# Designing an antibody Fv against an ArnR1-like protein

The target is an ArnR1-like winged helix-turn-helix domain-containing protein from the TACK group.

Target sequence (residues carry no prefix): MREGLPLSEKILQTLHNLCATAPNLARKSEELAQVLQLDIKEVERILDNYSQEGYVKSFVNNEGKKHYYLTGSGIIKVCALFT

Starting Fv (heavy chain H:, light chain L:, each numbered sequentially): VH: DVQLQESGPSLVKPSQTLSLTCSVTGDSINSYYWSWIRKFPGNRLEYMGYVNYSGSATYNPSLKSRISITRDTSKNQYYLDLNSVTTEDTATYYCANSTLEYWGQGTLVTVSA VL: DIVLTQSPATLSVTPGNSVSLSCRASQSVDFFLHWYQQKSHESPRLLIKYADELESGIPSRFRGRGRGTRFRLSINSVETEDFGMYFCQQSNLLPLTFGGGTKLEIK

Predicted starting complex, target first:
Amino acid sequence: MREGLPLSEKILQTLHNLCATAPNLARKSEELAQVLQLDIKEVERILDNYSQEGYVKSFVNNEGKKHYYLTGSGIIKVCALFT
Amino acid sequence: DVQLQESGPSLVKPSQTLSLTCSVTGDSINSYYWSWIRKFPGNRLEYMGYVNYSGSATYNPSLKSRISITRDTSKNQYYLDLNSVTTEDTATYYCANSTLEYWGQGTLVTVSA
Amino acid sequence: DIVLTQSPATLSVTPGNSVSLSCRASQSVDFFLHWYQQKSHESPRLLIKYADELESGIPSRFRGRGRGTRFRLSINSVETEDFGMYFCQQSNLLPLTFGGGTKLEIK
């Protein structure tokens, strides 16, 4: 099994690696689930927790698809993981 | 409503391959990632690994590449193969989704000469 | 691997009394800690997910709390159907790991 980052680090790093850093660059929960190798509902539950902490924001588009992107605080938190 | 059901032999001889099937109903196996877990005598649970929607699998390193998890989307089934078994592999085997929210009923597999 | 240590190993209680079960992680699992109940001859049943979120259909007498390395499961006013094994499980770092369990039994 590949030793990876814990989810507590990997989630926000994935948004950063996908350049999900503004509303127009937000990524769908479906895409994030594929990249993270998690079920869609699991991804949404985790990211909604990070949204409550101010690290991400979310919205639902006209098709009912939930999207996520990093806030400024989220970007800072990800960058702090790599110092 | 997702349901999982394990099937396979209840007795396997040492050095043989333990092969189990998980049949999933109520959803497509392309919708989730699917896991195998086992419970040893004495109530110790061990996560064995999972297979993703693309057919790639990730395994617990404790199983030392003896494990293979595969799937057949046309049958809505996924499989466990555990090679070179010993009596220490005697356990109840469960299939479950990746978040371990939906579990099969479990099947006891005894490894005995 | 992240080791989850549950205590006590066995907890004897009279129905109607309240109990608290402990789970300690060898390193932080943040909020990625889940609780299961398993009765004899049954599959594990998810009770609490992500430290404190009650799974749908689980009675409100069950409550989870904790973050990081220390977690507790509380059962307020234990009922006879609550006796059995309780396991914590972490999903922060692969491989997923389980605690050794706490047996809740009638006093």

All structures and binding outcomes here are computed predictions of the interface, and none has been checked by experiment.

## The loops facing D39, L7 and S8

Problem 1. The starting design is the first incumbent, the best design so far. H:S98 hydrogen-bonds to D39, L:F31 rests against I46, N49 and Y50, and L:P95 has no stable target contact. What do H:S98Q, L:F31Y and L:P95E do together?

Solution. Predicted affinity falls sharply. No reliable binding pose emerges, so the new contacts are unknown and no single change can be blamed.

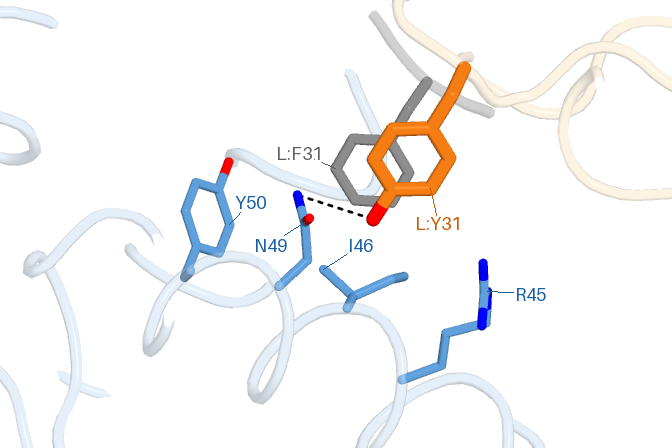
L:F31Y near I46, N49 and Y50, with the old side chain gray, the new one orange and target residues blue. These views use one predicted model apiece and draw its polar contacts as dashes; a bond that most other predictions lack is treated as absent in the text.

Problem 2. H:Y33 touches Q37 and hydrogen-bonds through its backbone to D39, also the partner of H:S98. L:N92 hydrogen-bonds to the L7 and S8 backbone and the S8 side chain. How do H:Y33P, H:S98M and L:N92D fare?

Solution. They are predicted to diminish binding greatly, leaving the pose uncertain. Lost hydrogen-bond donors may be why: proline lacks the backbone NH, methionine the hydroxyl and aspartate the side-chain amide.

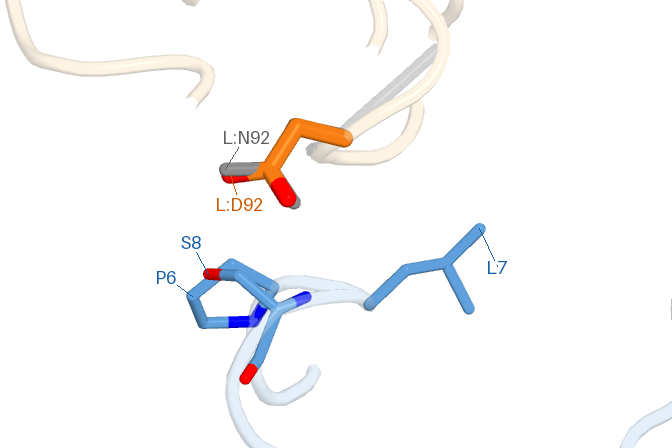
L:N92D, overlaid on the incumbent's pose, near P6, L7 and S8.

Problem 3. H:S31 grazes D39, H:T99 contacts E42, L:D30 contacts S8, and L:N92 bonds to L7 and S8. What follows from H:S31T, H:T99A, L:D30E and L:N92G?

Solution. Predicted affinity falls steeply, with no dependable pose. Glycine cannot supply asparagine's side-chain hydrogen bonds, which is one possible cause.

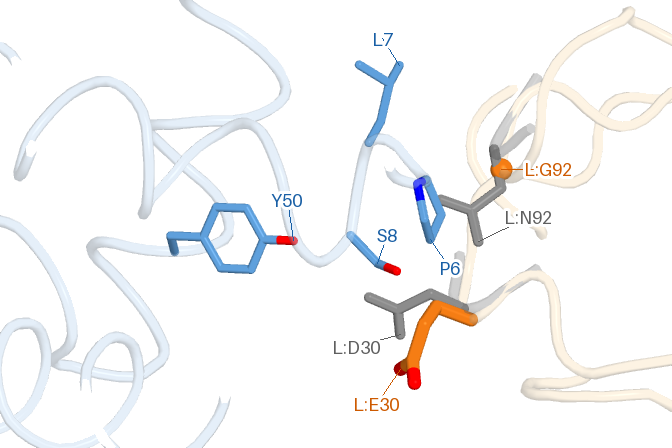
L:N92G and L:D30E overlaid near P6, L7, S8 and Y50.

Problem 4. This step combines H:Y33K, where tyrosine meets Q37 and D39, with L:F31Y, where phenylalanine meets I46, N49 and Y50. What happens?

Solution. The pair is predicted to diminish binding severely, and its placement is unresolved. Either the heavy chain's lost ring or the light chain's added hydroxyl could be responsible.

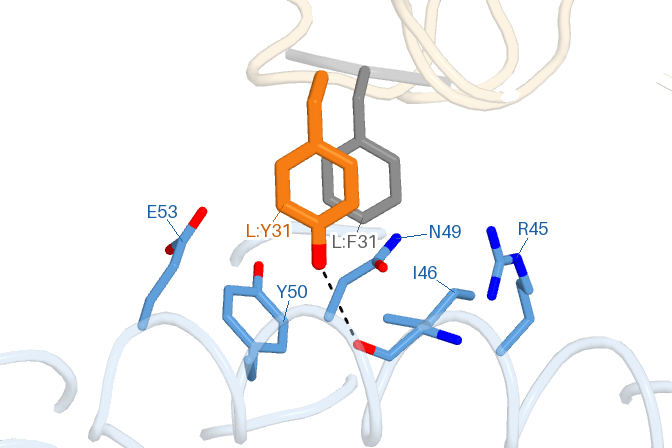
L:F31Y with R45, I46, N49, Y50 and E53.

## Around R45, Q37 and the target's N-terminus

Problem 5. L:E53 forms a salt bridge with R45 and L:L94 touches M1, while H:N30 and H:Y53 make no lasting contact. How do H:N30S, H:Y53S, L:E53D and L:L94R affect the design?

Solution. Predicted affinity falls far below the incumbent's. The shorter aspartate might reach R45 poorly, but there is no trustworthy pose to confirm that.

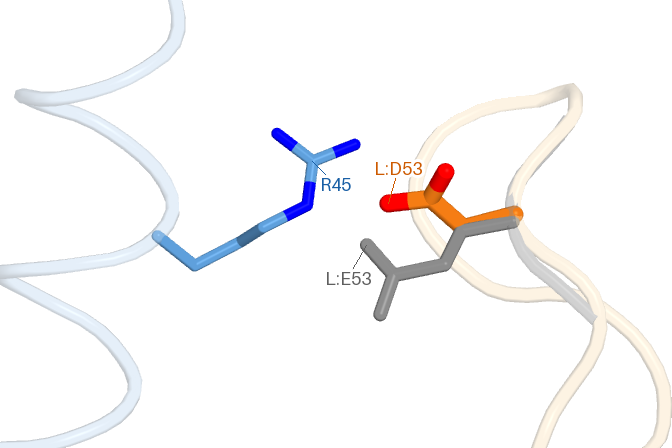
L:E53D overlaid beside R45.

Problem 6. H:Y33 engages Q37 and D39, H:Y50 has no regular partner, and L:F31 covers I46, N49 and Y50. What about H:Y33L, H:Y50R and L:F31L?

Solution. Predicted affinity is about unchanged, so the incumbent stays. H:L33 lies against Q37 and L38, H:R50 hydrogen-bonds to the Q37 backbone, and H:N52 and H:Y53 also engage Q37. However, L:L31 only brushes N49, and H:Y32 leaves D39. The gains and losses may cancel.

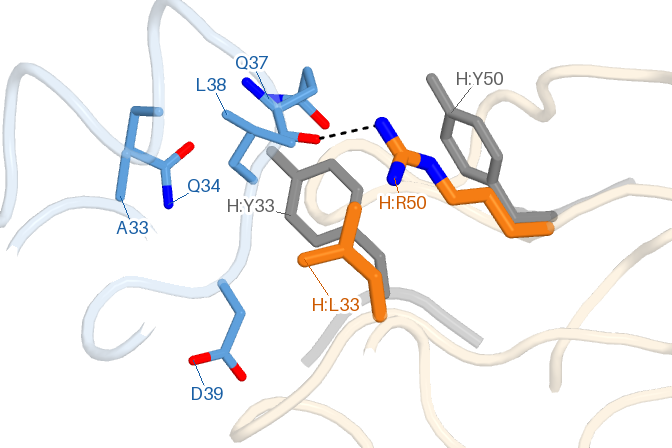
H:Y33L and H:Y50R near A33, Q37, L38 and D39.

Problem 7. H:S98N alters a hydrogen-bond partner of D39, and L:P95R replaces a proline with no stable contact. Which way does the prediction go?

Solution. Predicted affinity falls sharply, and no clear pose forms. Serine's small size may suit D39, since glutamine and methionine also appeared in poor variants, though always with other changes.

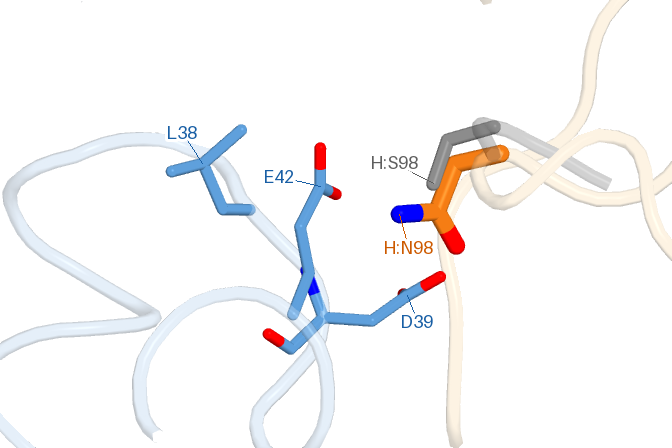
H:S98N overlaid near L38, D39 and E42.

Problem 8. H:Y33 meets Q37 and D39, H:T58 touches M1, and L:N92 bonds to L7 and S8. What do H:Y33R, H:T58V and L:N92L bring?

Solution. They are predicted to diminish binding greatly, with the geometry unsettled. Leucine is close to asparagine in size but lacks its polar amide, a plausible contributor.

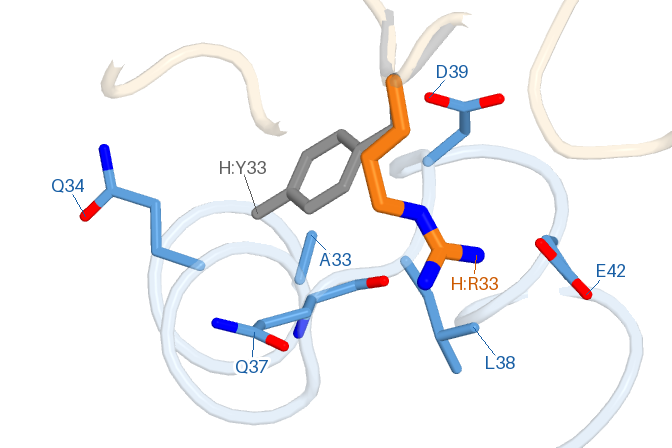
H:Y33R overlaid near Q37, L38, D39 and E42.

Problem 9. H:T99 sits against E42 and L:L93 against P6. How does H:T99F with L:L93P compare?

Solution. There is a large fall in predicted affinity and no reliable pose. Phenylalanine may crowd the charged E42, or proline may distort the loop carrying L:N92.

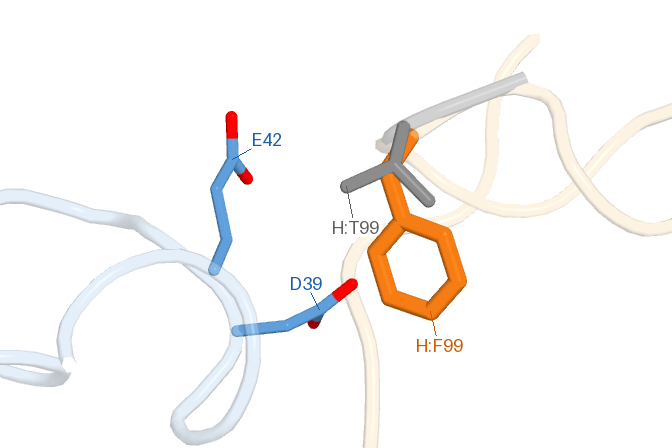
H:T99F overlaid beside D39 and E42.

Problem 10. L:Y50 lies across R45 and I46, and L:L94 touches M1. What is the effect of L:Y50F and L:L94I?

Solution. Predicted affinity falls steeply, although the changes merely remove a hydroxyl and move a branch point. With the pose uncertain, contacts offer no explanation.

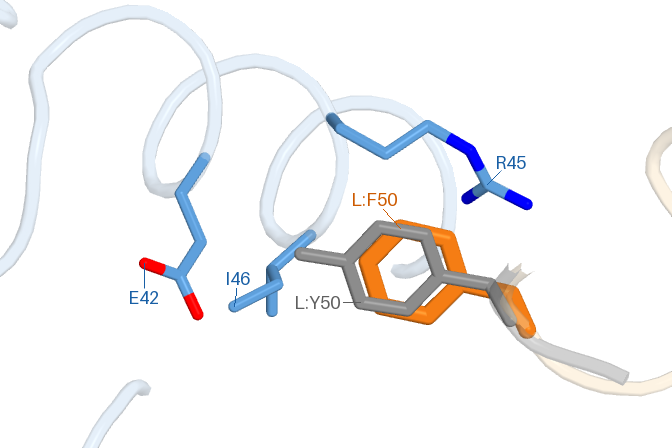
L:Y50F overlaid near E42, R45 and I46.

Problem 11. H:N97 has no lasting contact, L:Y50 meets R45 and I46, L:N92 bonds to L7 and S8, and L:L93 touches P6. What comes of H:N97K, L:Y50F, L:N92V and L:L93G?

Solution. This step is predicted to diminish binding severely and yields no convincing pose. Losing both the amide and the neighboring leucine could loosen the hold on P6 through S8.

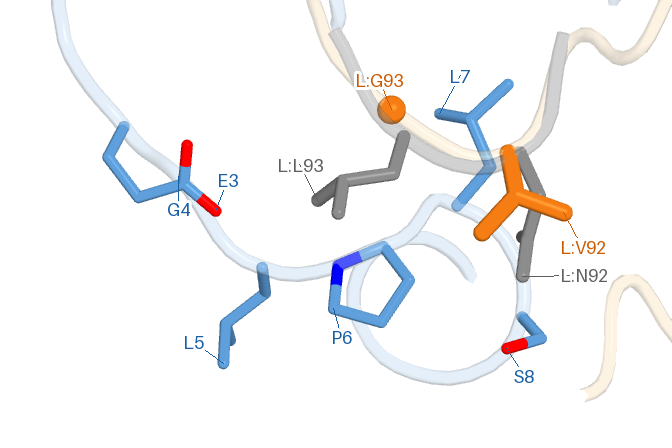
L:N92V and L:L93G overlaid along the stretch from E3 to S8.

Problem 12. H:Y53S removes a ring with no stable target contact, and L:L93I reshapes the side chain against P6. How does the pair fare?

Solution. Predicted affinity falls, though less than in the previous step. The pose is too uncertain to show why, and the starting design remains the incumbent.

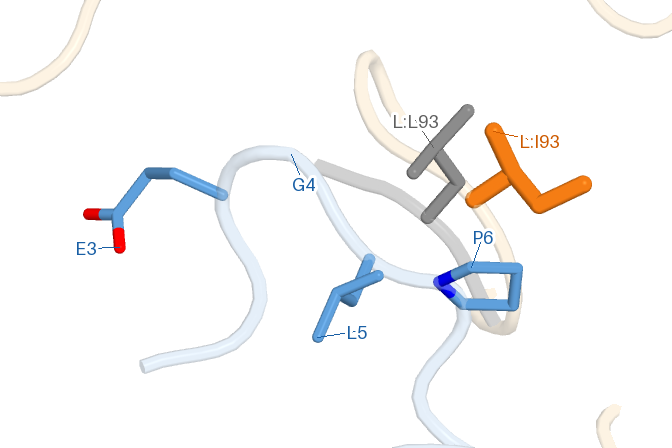
L:L93I near E3, G4, L5 and P6.

## The helix bearing E42 and the loop before it

Problem 13. L:E53 packs and forms a salt bridge with R45, while L:L96 has no regular partner. What do L:E53K and L:L96R do?

Solution. They are predicted to boost binding, and both enter the incumbent. L:K53 hydrogen-bonds to N49 and Q52, and L:R96 forms a salt bridge with E42. R45 now pairs with H:E101 and rests against L:K49. H:Y33 gains a bond to the L38 backbone, while H:Y32 loses D39. Pairing E42 while R45 keeps an acidic partner probably helps, but neither change is tested alone.

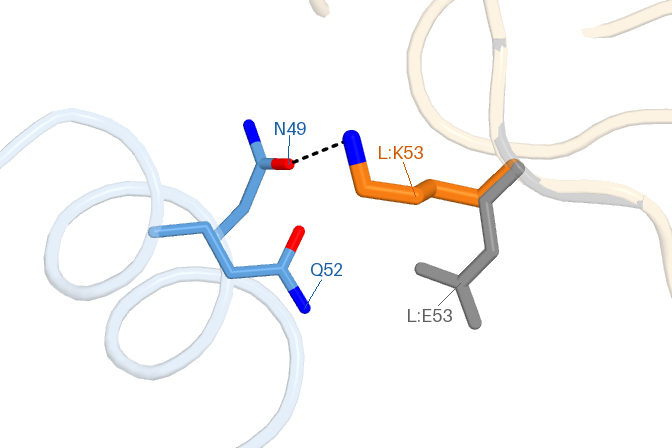
L:E53K near N49 and Q52, with the earlier binder overlaid on the variant's pose.

Problem 14. H:Y33 now lies along Q37, L38 and D39 and hydrogen-bonds to each. H:S54 has no stable contact, L:L93 touches P6, and L:L94 grazes E3. What follows from H:Y33F, H:S54G, L:L93Y and L:L94Y?

Solution. Predicted affinity rises, and all the changes carry forward. H:F33 keeps the packing and its backbone bond to D39 but loses the bonds to Q37 and L38. L:Y93 still meets P6, while H:G54 and L:Y94 make no lasting contact. These contacts do not explain the gain, though they suggest the H:Y33 hydroxyl is dispensable.

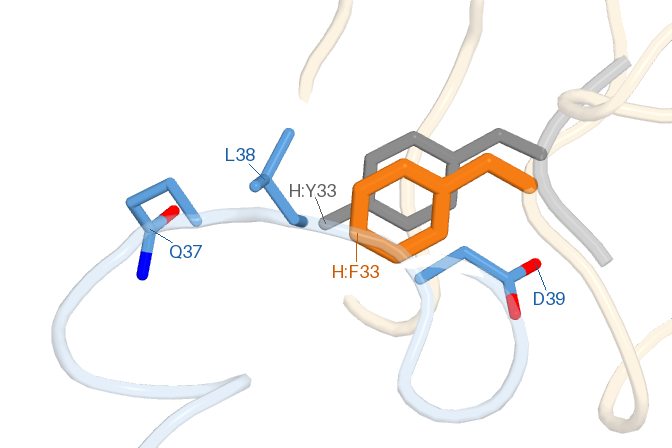
H:Y33F beside Q37, L38 and D39.

## The L7 and I46 patch and the basic residues K41 and R45

Problem 15. H:E101 forms a salt bridge with R45, and L:F32 covers L7, S8 and I46. What happens with H:E101D and L:F32V?

Solution. Predicted affinity holds roughly level, and the incumbent is kept. H:D101 retains R45, but L:V32 only skims S8, and a bridge from L:E55 to R45 disappears. A new hydrogen bond from L:D30 to S8 and contact between L:N92 and P6 may compensate.

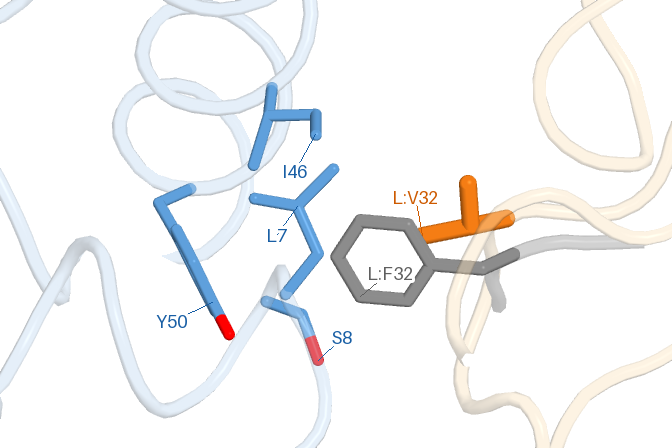
L:F32V near L7, S8, I46 and Y50.

Problem 16. L:D30 touches S8, next to L:F32 on L7, S8 and I46. How do L:D30N and L:F32A perform?

Solution. They are predicted to diminish binding greatly. L:N30 hydrogen-bonds to S8 and Y50, but L:A32 has no stable contact, L:N92 loses its side-chain bond to L7, and L:E55 loses R45. The added polar bonds apparently cannot replace the ring's hydrophobic packing and the other lost contacts.

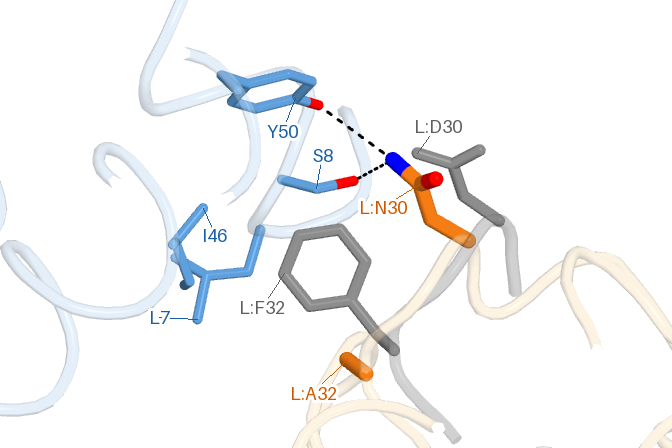
L:D30N and L:F32A with L7, S8, I46 and Y50.

Problem 17. In the incumbent, H:S31 brushes D39 and K41, H:Y53 hydrogen-bonds to D39 and the I40 backbone, and H:E101 pairs with R45. What results from H:S31K, H:Y53T and H:E101D?

Solution. Predicted affinity rises, making this the incumbent. H:D101 bridges both K41 and R45, H:T99 gains contact with both, and H:Y32 reaches I40. H:K31 only grazes I40, and H:T53 has no lasting contact. A closer fit to the helix may outweigh the lost tyrosine bonds. H:E101D did not reach K41 in step 15, so the accompanying changes probably matter.

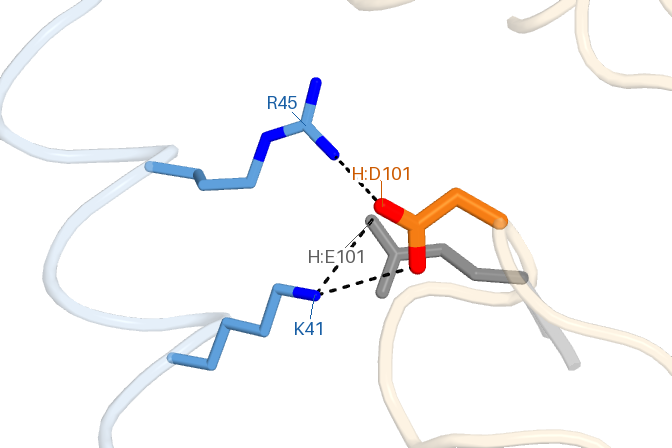
H:E101D beside K41 and R45.

Problem 18. H:Y32 lies against D39, I40 and K41, and L:F32 against L7, S8 and I46. What do H:Y32N and L:F32L do?

Solution. The pair is predicted to diminish binding and is dropped. H:N32 scarcely reaches D39, and L:L32 keeps only L7. H:T99 loses K41 and R45, and H:D101 loses K41. Contacts gained by L:D30, L:F31 and L:N92 seem not to make up for this. The tyrosine may help seat the heavy chain against K41, although its effect is not isolated.

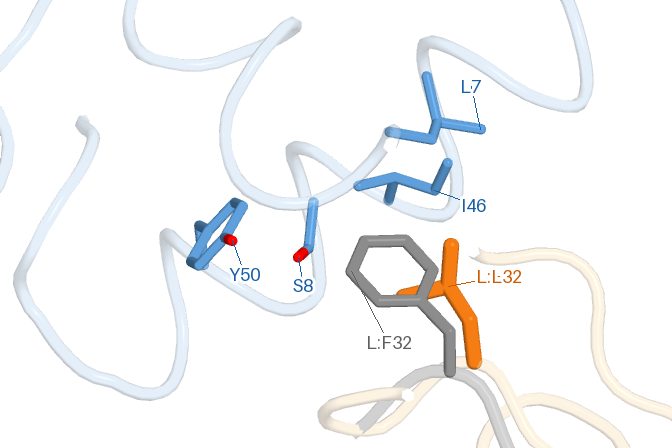
L:F32L near L7, S8, I46 and Y50.

## The whole interface

The best design comes from step 17, with predicted binding far better than the start's. It carries H:S31K, H:Y33F, H:Y53T, H:S54G, H:E101D, L:E53K, L:L93Y, L:L94Y and L:L96R.

Final sequence: VH: DVQLQESGPSLVKPSQTLSLTCSVTGDSINKYFWSWIRKFPGNRLEYMGYVNTGGSATYNPSLKSRISITRDTSKNQYYLDLNSVTTEDTATYYCANSTLDYWGQGTLVTVSA VL: DIVLTQSPATLSVTPGNSVSLSCRASQSVDFFLHWYQQKSHESPRLLIKYADKLESGIPSRFRGRGRGTRFRLSINSVETEDFGMYFCQQSNYYPRTFGGGTKLEIK

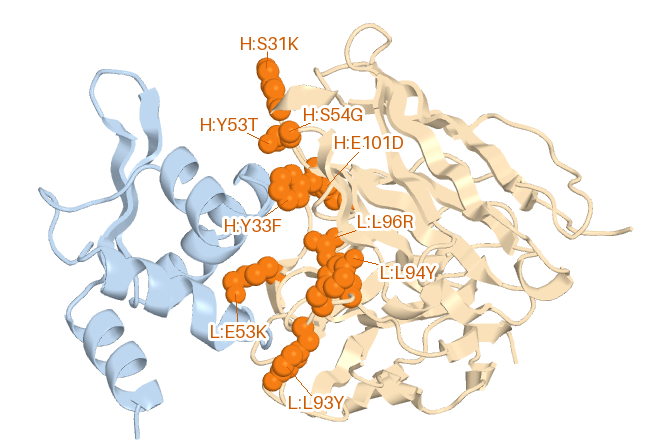
The final complex, with the target pale blue, the binder pale orange and side chains that differ from the start as orange spheres.

The predictions favor a binder that matches the target helix charge by charge. Acidic H:D101 faces K41 and R45, supported by L:E55 at R45. Basic L:R96 and L:R67 meet E42 and E53, and L:K53 hydrogen-bonds to N49.

They also favor aromatic packing: H:Y32 and H:F33 along Q37 to K41, L:F32 over L7 and I46, and L:F31 and L:Y50 along the helix. Compact polar side chains supply hydrogen bonds, with H:S98 at D39 and L:N92 at L7 and S8, beside L:Y93 on P6.

The predictions argue against replacing L:N92, H:S98 or L:Y50, putting proline or a positive charge in place of H:F33, shrinking H:Y32, or cutting L:F32 down to alanine. Each caution rests on changes made in combination, so the cost of any one alone remains uncertain.